Design review of a nanobody against a DUF306 domain-containing protein

The target was a DUF306 domain-containing protein from Actinomycetota, possibly a single domain of it. The binding site combined largely hydrophobic strand residues with loops bearing both nonpolar and charged side chains.

Target sequence: MHPIIGTWDVSLKTPIGTLSAIYIFSDAGGALTGTASTTSEAVPLAAIDCDGPRVTWRQSVTRPMRLNLDFDVVVDGQTLTGHSRAGRLPRTAVTGTRRATRED

Starting nanobody sequence: DVQLVESGGGLVQAGGSLGLSCAASGTSSSISVLGWYRQAPGKQREMVATSLSSGRTDYADSAKGRFTISRDNAKNTVYLQMNSLKPEDTAVYYCNYVLIAFGFIGAEYWGQGTQVTVSS

Structure prediction before any mutation:
């Protein structure tokens, strides 16, 4: 079972504050799948690839303009850290914490 | 926080030209889309042109060939040059700023709007 499987609270620091999303990674018959969501929307994760603790994937945005964002993170126990990047734009730091089980 | 200030609206005769500008304050160099939308009386607000912080642009079909969006990232300012204006371009024009985070809209801001009136 890959250590990224589970639910993660992922954040992005910006000059206007910290923005948050929930990431869920699952194993469906040996293939990793995932979704990312906020209070208002959810999107599927594409092209999920693992190299040991390193995980990469892509997300696409269609509104207000079409963008592909490439994520590159490292899982270390209860945390993940890394970056996202849209084409030639500067990388954005990404951090996440594994969500405890529901009985919490 | 982020404020958007539009300017450049007014009254112009059909066939004329008008330039709009929108200065965004309190923004960052993050992934962002600045754009122009418009709303005519009794109609829904519609996209006119958008500009990604990388410089990529998109236009509504009604604006292609007549309107040009440009962006000065150093000043956080977006411009809309409108040529060959028609009476149907009459509307309140709004500046829009969208911050993209995690493949989502992380924040969205609107200006107060500037009136453009095209007379025949």

No binding was measured; all structures and outcomes here were predicted. Numbering is sequential along each chain and follows no antibody scheme.

At the start, the binder's CDR3 placed Phe102 among the target's strands and Phe104 against target residues Ala36 to Thr38 and Glu41 to Val43. CDR1 and CDR2 covered target residues including Pro64, Met65 and Leu89. Each design was made from the best so far, called the template.

Design 1. Changing isoleucine 100 to valine and tyrosine 109 to valine, both in CDR3, seemed to do little to predicted binding. Val100 kept target Leu67 but lost Val61, and position 109 gave up a glancing contact with target Ile16. A backbone hydrogen bond from binder Ile105 to target Glu41 also disappeared. These contacts appeared dispensable, and the template stayed.

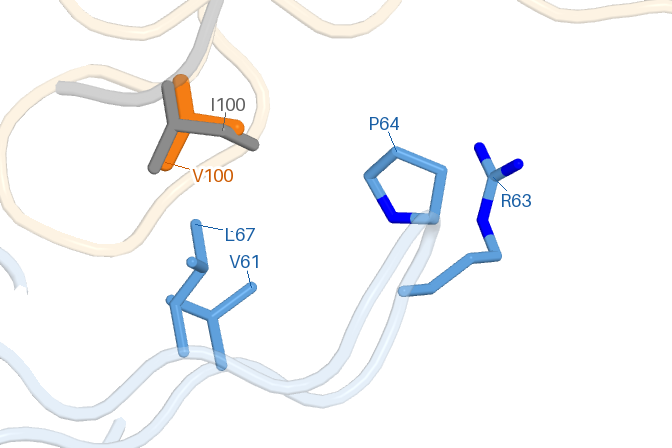
Isoleucine 100 to valine, with the old side chain gray, the new one orange, and target Val61, Arg63, Pro64 and Leu67 blue. These views use one predicted model apiece and draw its polar contacts as dashes; the text counts only contacts that most of the models share.

Design 2. The thing to know about tyrosine 109 to phenylalanine is that it left the modelled interaction about the same. Without its hydroxyl, the ring no longer grazed target Ile16, which again suggested a peripheral position. The change was not kept.

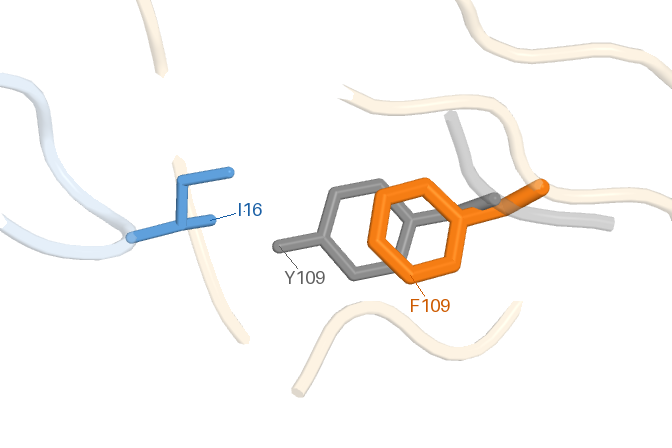
Tyrosine 109 to phenylalanine, with target Ile16.

Design 3. The variant with serine 53 to asparagine and glycine 103 to alanine was a better predicted binder than the template. Position 53 in CDR2 only brushed target Leu89 before and after, whereas the new methyl at 103 in CDR3 settled against target Gln59 and Leu69. That packing may have outweighed the loss of binder Phe102's contact with target Val94 and binder Ile105's hydrogen bond, though neither change was tested alone. Both were carried forward.

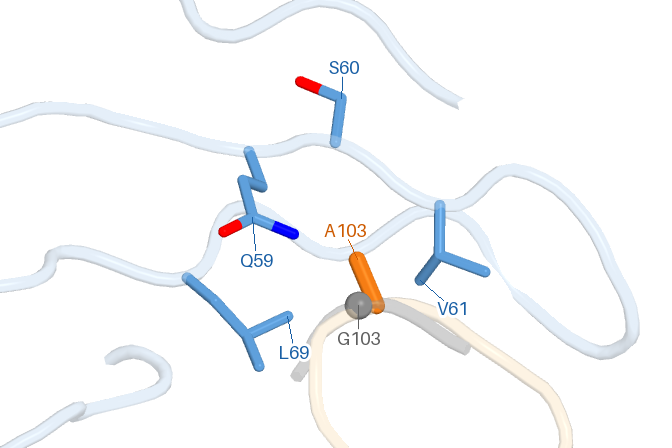
Glycine 103 to alanine, with target Gln59, Ser60, Val61 and Leu69.

Design 4. With leucine 52 to phenylalanine and phenylalanine 102 to valine, predicted target engagement was greatly reduced. In the template, Leu52 in CDR2 lay against target Met65, Leu67 and Leu89, while Phe102 sat among target Leu12, Leu19, Tyr23, Phe71 and their neighbours. The variant could not be placed reliably. Crowding at 52 or lost reach at 102 could have been responsible, and both changes were dropped.

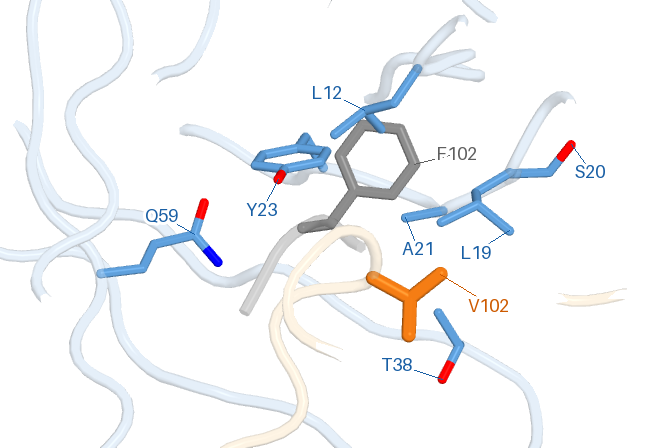
Phenylalanine 102 to valine, with target Leu12, Leu19, Tyr23 and Gln59.

Design 5. By the model's reckoning, alanine 101 to serine gave a far weaker binder than the template. This CDR3 alanine had only skimmed target Leu12 and Leu19, yet the variant had no dependable binding geometry. A hydroxyl may have been costly beside two leucine side chains that could offer it no hydrogen bond. Alanine stayed.

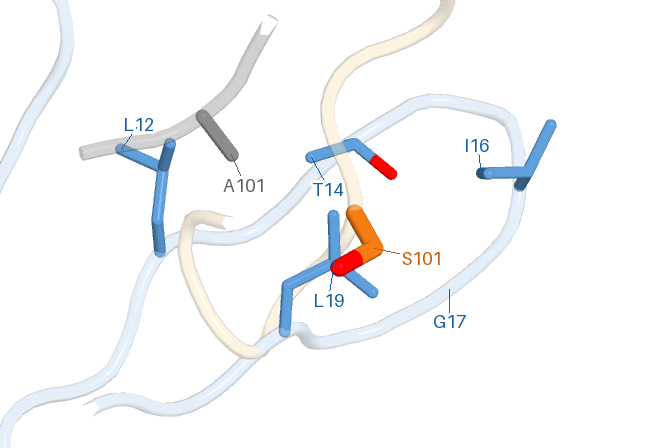
Alanine 101 to serine, overlaid on the template's pose, with target Leu12, Thr14 and Leu19.

Design 6. Phenylalanine 104 was changed to tyrosine, and predicted binding declined. The ring kept target Thr38 and Glu41 but lost Ala36, Ser37, Ala42 and Val43, suggesting that the hydroxyl prevented it from seating fully. New contacts from binder Ile100 to target Leu69 and binder Tyr109 to target Ile16 did not compensate. The template stood.

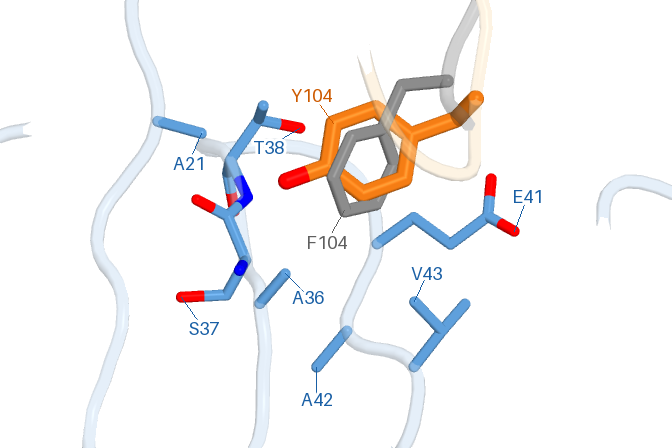
Phenylalanine 104 to tyrosine, with target Ala36, Thr38, Glu41 and Val43.

Design 7. Changing serine 29 to phenylalanine and glycine 106 to isoleucine seemed to help predicted binding. In CDR1, a faint contact with target Pro15 gave way to packing against Thr14 and Ile16. In CDR3, Ile106 rested on target Leu19, which glycine had hardly reached. Binder Asn53 and Ile105 also gained packing against target Leu89 and Arg63 respectively, while binder Leu99 lost target Thr14. The pair probably buried more nonpolar surface, and both entered the template.

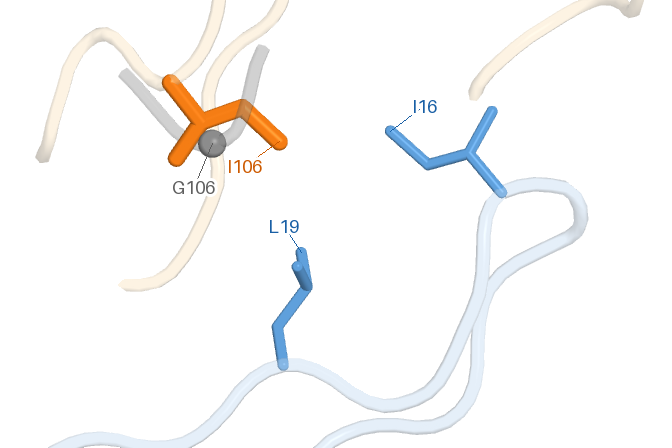
Glycine 106 to isoleucine, with target Ile16 and Leu19.

Design 8. The main point about phenylalanine 102 to glutamate with isoleucine 106 to valine is that the pair greatly weakened the modelled interaction. No credible complex emerged. Glutamate would have brought a charge into the target's hydrophobic strand pocket, and valine might have fallen short of target Leu19, but this design could not separate the two. Neither was kept.

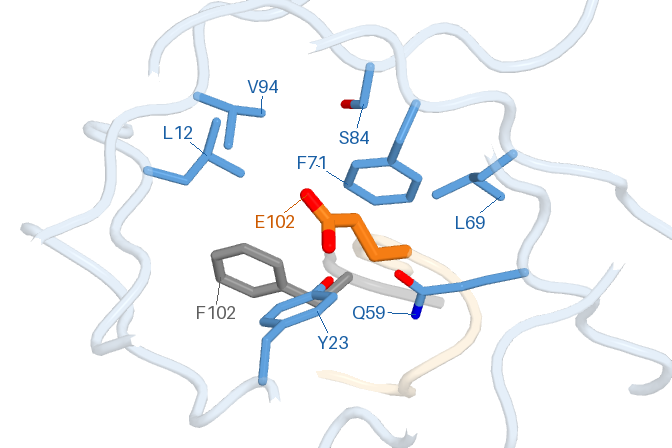
Phenylalanine 102 to glutamate, overlaid on the template's pose, with target Leu12, Tyr23 and Phe71.

Design 9. The variant with phenylalanine 104 to leucine and glutamate 108 to proline was a much worse predicted binder than the template. It had no reliable placement. In the template, Phe104 had covered the target patch around Thr38, and Glu108 in CDR3 had formed a salt bridge with target Arg63. Proline removed that charge and may also have distorted the loop. Both changes were discarded.

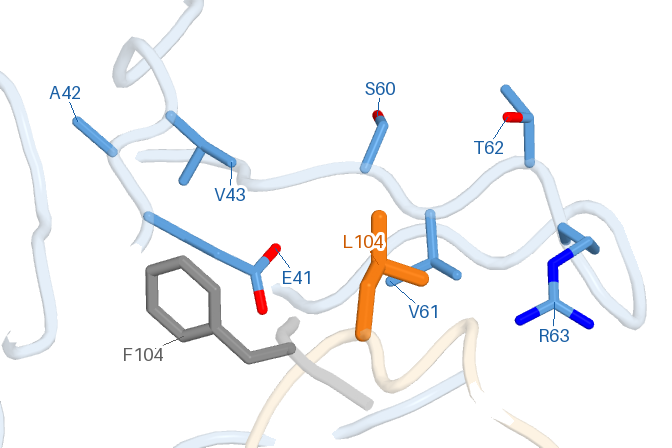
Phenylalanine 104 to leucine, overlaid on the template's pose, with target Glu41, Val43, Val61 and Arg63.

Design 10. After alanine 101 to valine and glutamate 108 to aspartate, computed target engagement fell steeply. The binding geometry became uncertain. Valine may have been too bulky beside target Leu12 and Leu19, or aspartate, although still negative, too short to reach target Arg63. The template was retained.

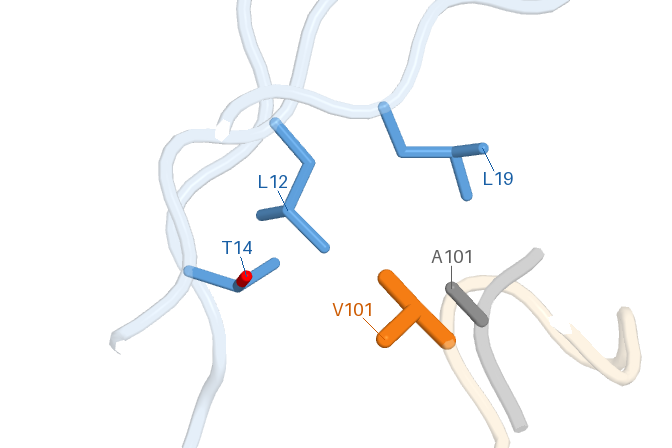
Alanine 101 to valine, with target Leu12, Thr14 and Leu19.

Design 11. As modelled, phenylalanine 29 to tyrosine with glutamate 108 to lysine made a weaker binder than the template. Tyr29 kept target Thr14 and traded Ile16 for Pro15. Lys108 found no stable partner, and target Arg63 lost both its salt bridge and its contact with binder Ile105. The charge reversal was a plausible but unisolated cause, and neither change was kept.

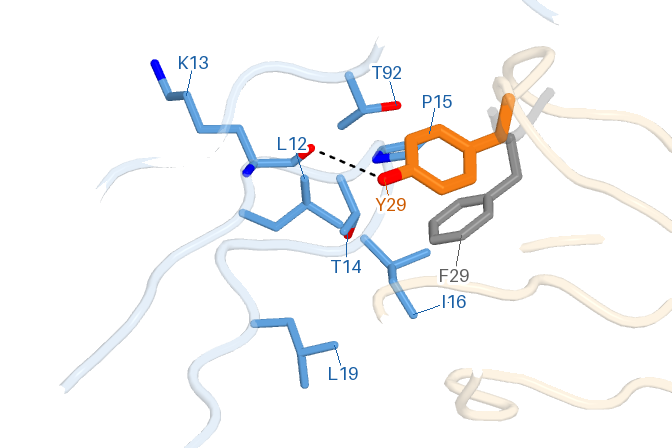
Phenylalanine 29 to tyrosine, with target Thr14, Pro15 and Ile16.

Design 12. Two changes were made, alanine 103 to glycine and isoleucine 105 to valine, and predicted binding was about the same. Position 103 loosened from target Gln59 and Leu69, and position 105 from target Arg63. The contacts did not explain why this cost so little, which cautioned against crediting Ala103 alone for design 3. The template stayed.

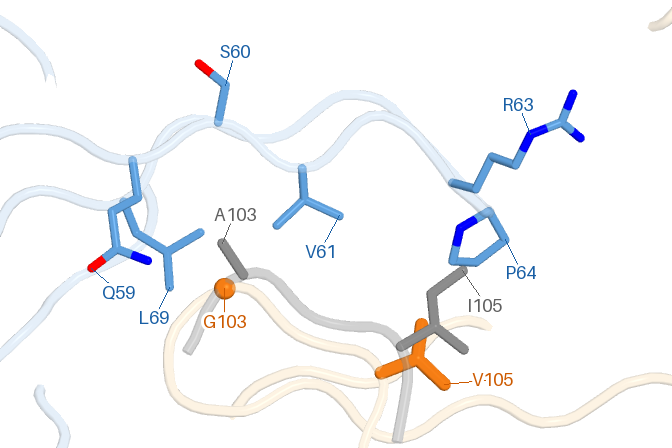
Alanine 103 to glycine and isoleucine 105 to valine, with target Gln59, Arg63 and Leu69.

Design 13. Changing phenylalanine 102 to glutamate on its own seemed to hurt predicted binding severely. The binder again could not be placed with confidence, so this half of design 8 was damaging enough by itself. The likely cost was stripping water from a carboxylate among target Leu12, Leu19 and Phe71. The change was rejected.

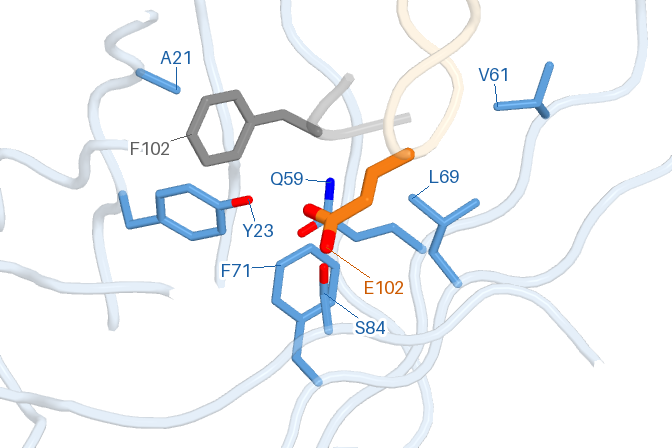
Phenylalanine 102 to glutamate, overlaid on the template's pose, with target Tyr23, Gln59 and Phe71.

Design 14. The thing to know about serine 30 to arginine is that it sharply weakened the predicted interaction. This CDR1 serine had lightly touched target Leu89 and Thr92, and arginine added only slight contacts with Pro90 and Arg91. Binder Asn53 lost its packing against target Leu89, while binder Phe29 gained target Pro15. Repulsion from target Arg91 may have contributed. Serine stayed.

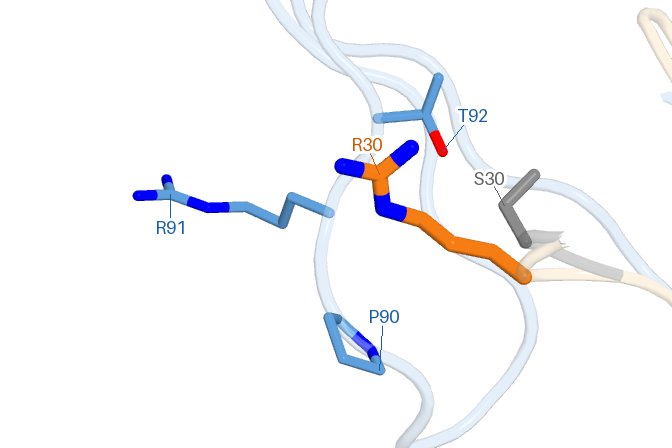
Serine 30 to arginine, with target Pro90, Arg91 and Thr92.

Design 15. The variant with serine 54 to alanine and phenylalanine 104 to leucine was a far worse predicted binder than the template. Position 54 in CDR2 still lay against target Leu89. Leu104 held target Thr38, Glu41 and Val43 but lost Ala36, Ser37 and Ala42, making the missing ring the likelier cause, though it was not isolated. Both changes were dropped.

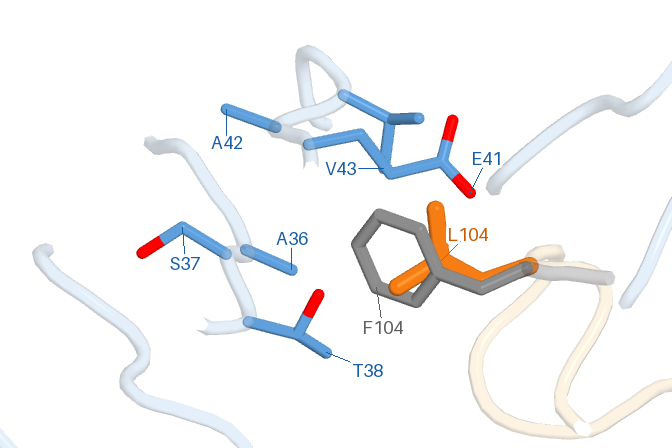
Phenylalanine 104 to leucine, with target Ala36, Ser37, Thr38 and Val43.

Design 16. With glutamate 108 to valine, predicted target engagement was greatly reduced. Valine could not form the salt bridge to target Arg63, and no trustworthy complex resulted. This supported a role for the charge pair, but the milder decline with lysine in design 11 suggested a further cost, perhaps valine's effect on loop shape. Glutamate stayed.

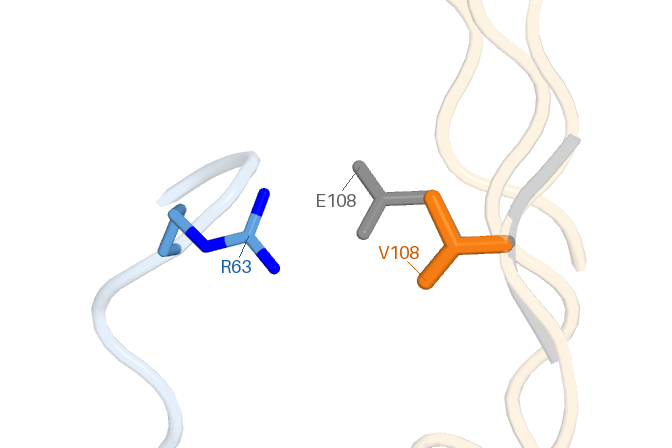
Glutamate 108 to valine, overlaid on the template's pose, with target Arg63.

Design 17. By the model's reckoning, phenylalanine 102 to leucine gave a stronger binder than the template. Leucine kept target Leu12, Leu19 and Phe71 and the backbone hydrogen bond to Gln59, while giving up Val10, Ser11, Ser20, Ala21 and Tyr23. Binder Phe29 gained target Pro15, and binder Ile106 gained target Thr14. The smaller hydrophobic side chain may have let the surrounding loops settle more closely. This became the template.

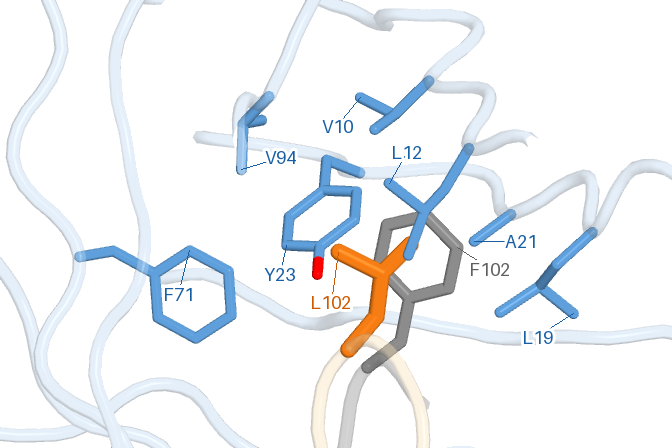
Phenylalanine 102 to leucine, with target Leu12, Leu19, Tyr23 and Phe71.

Design 18. Leucine 102 was changed to threonine, and predicted binding declined steeply. Thr102 lost the pocket contacts and the hydrogen bond, merely grazing target Val61 and Leu69. Binder Ile31 and Ala103 also lost target Leu69, and binder Ile106 lost target Leu19. A short, polar side chain apparently could not anchor the loop. Leucine stayed.

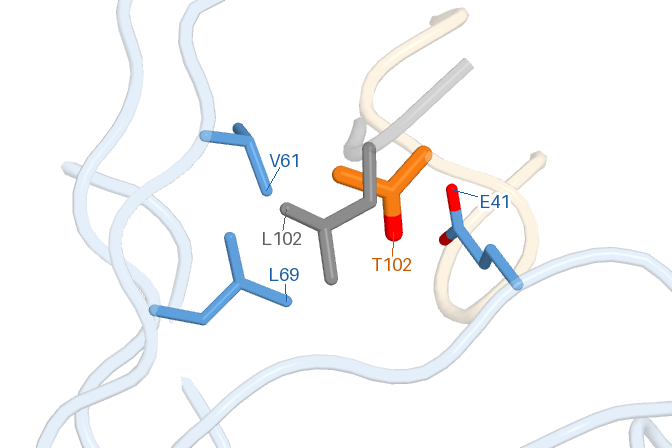
Leucine 102 to threonine, with the template overlaid on the new pose beside target Glu41, Val61 and Leu69.

Design 19. Changing alanine 103 to isoleucine seemed to hurt predicted binding badly. Alanine had fitted against target Gln59 and Leu69, whereas the variant had no convincing placement. Since glycine had been tolerated, the space was probably too tight for a large branched side chain. The change was not kept.

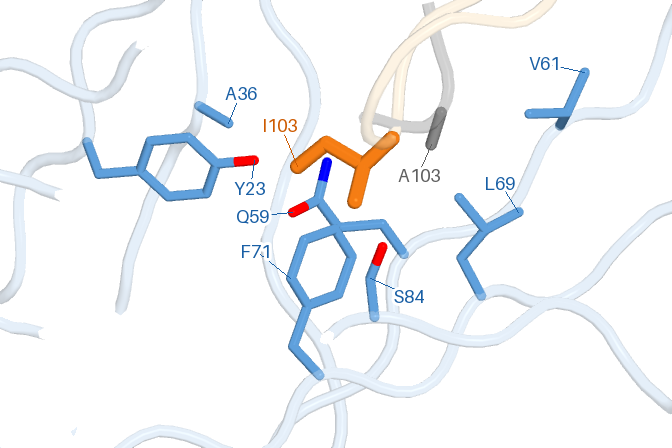
Alanine 103 to isoleucine, overlaid on the template's pose, with target Gln59, Val61, Leu69 and Phe71.

Design 17 was the best overall, with a confidently modelled interface and far better predicted binding than the start. It carried serine 29 to phenylalanine, serine 53 to asparagine, phenylalanine 102 to leucine, glycine 103 to alanine and glycine 106 to isoleucine.

Final sequence: DVQLVESGGGLVQAGGSLGLSCAASGTSFSISVLGWYRQAPGKQREMVATSLNSGRTDYADSAKGRFTISRDNAKNTVYLQMNSLKPEDTAVYYCNYVLIALAFIIAEYWGQGTQVTVSS

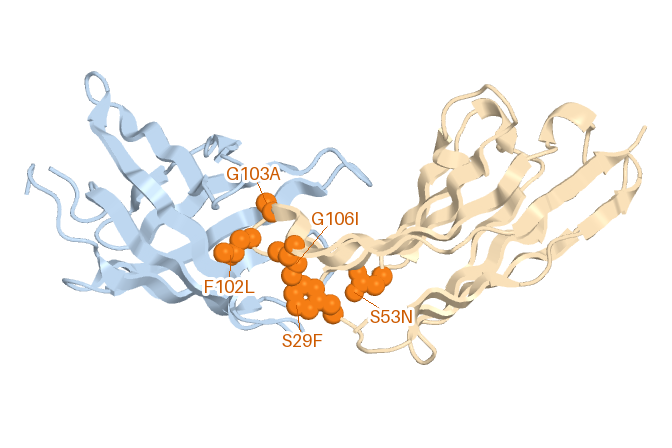
The final complex, with the target pale blue, the binder pale orange and the side chains that differ from the start as orange spheres.

Against this target, the predictions favored an interface built around a hydrophobic CDR3. Binder position 102 needed a nonpolar side chain that reached target Leu12, Leu19 and Phe71, with leucine preferred to phenylalanine. Its neighbours did best when small: alanine at 101, and alanine or possibly glycine at 103. Phenylalanine was favored at 104, over the target patch around Thr38, and glutamate at 108, opposite target Arg63. Binder Phe29 and Ile106, favored as a pair, extended the packing along the target stretch from Thr14 to Leu19. Binder Ile31, Val33 and Leu52 together covered target Pro64, Met65, Leu67 and Leu89, although their preferences were not tested individually.

The predictions argued against glutamate or threonine at binder position 102, serine at 101, bulk at 103, tyrosine and probably leucine at 104, arginine at 30, and replacing the glutamate at 108. They favored side chains matched to the size and polarity of each spot, even where a larger one touched more of the target.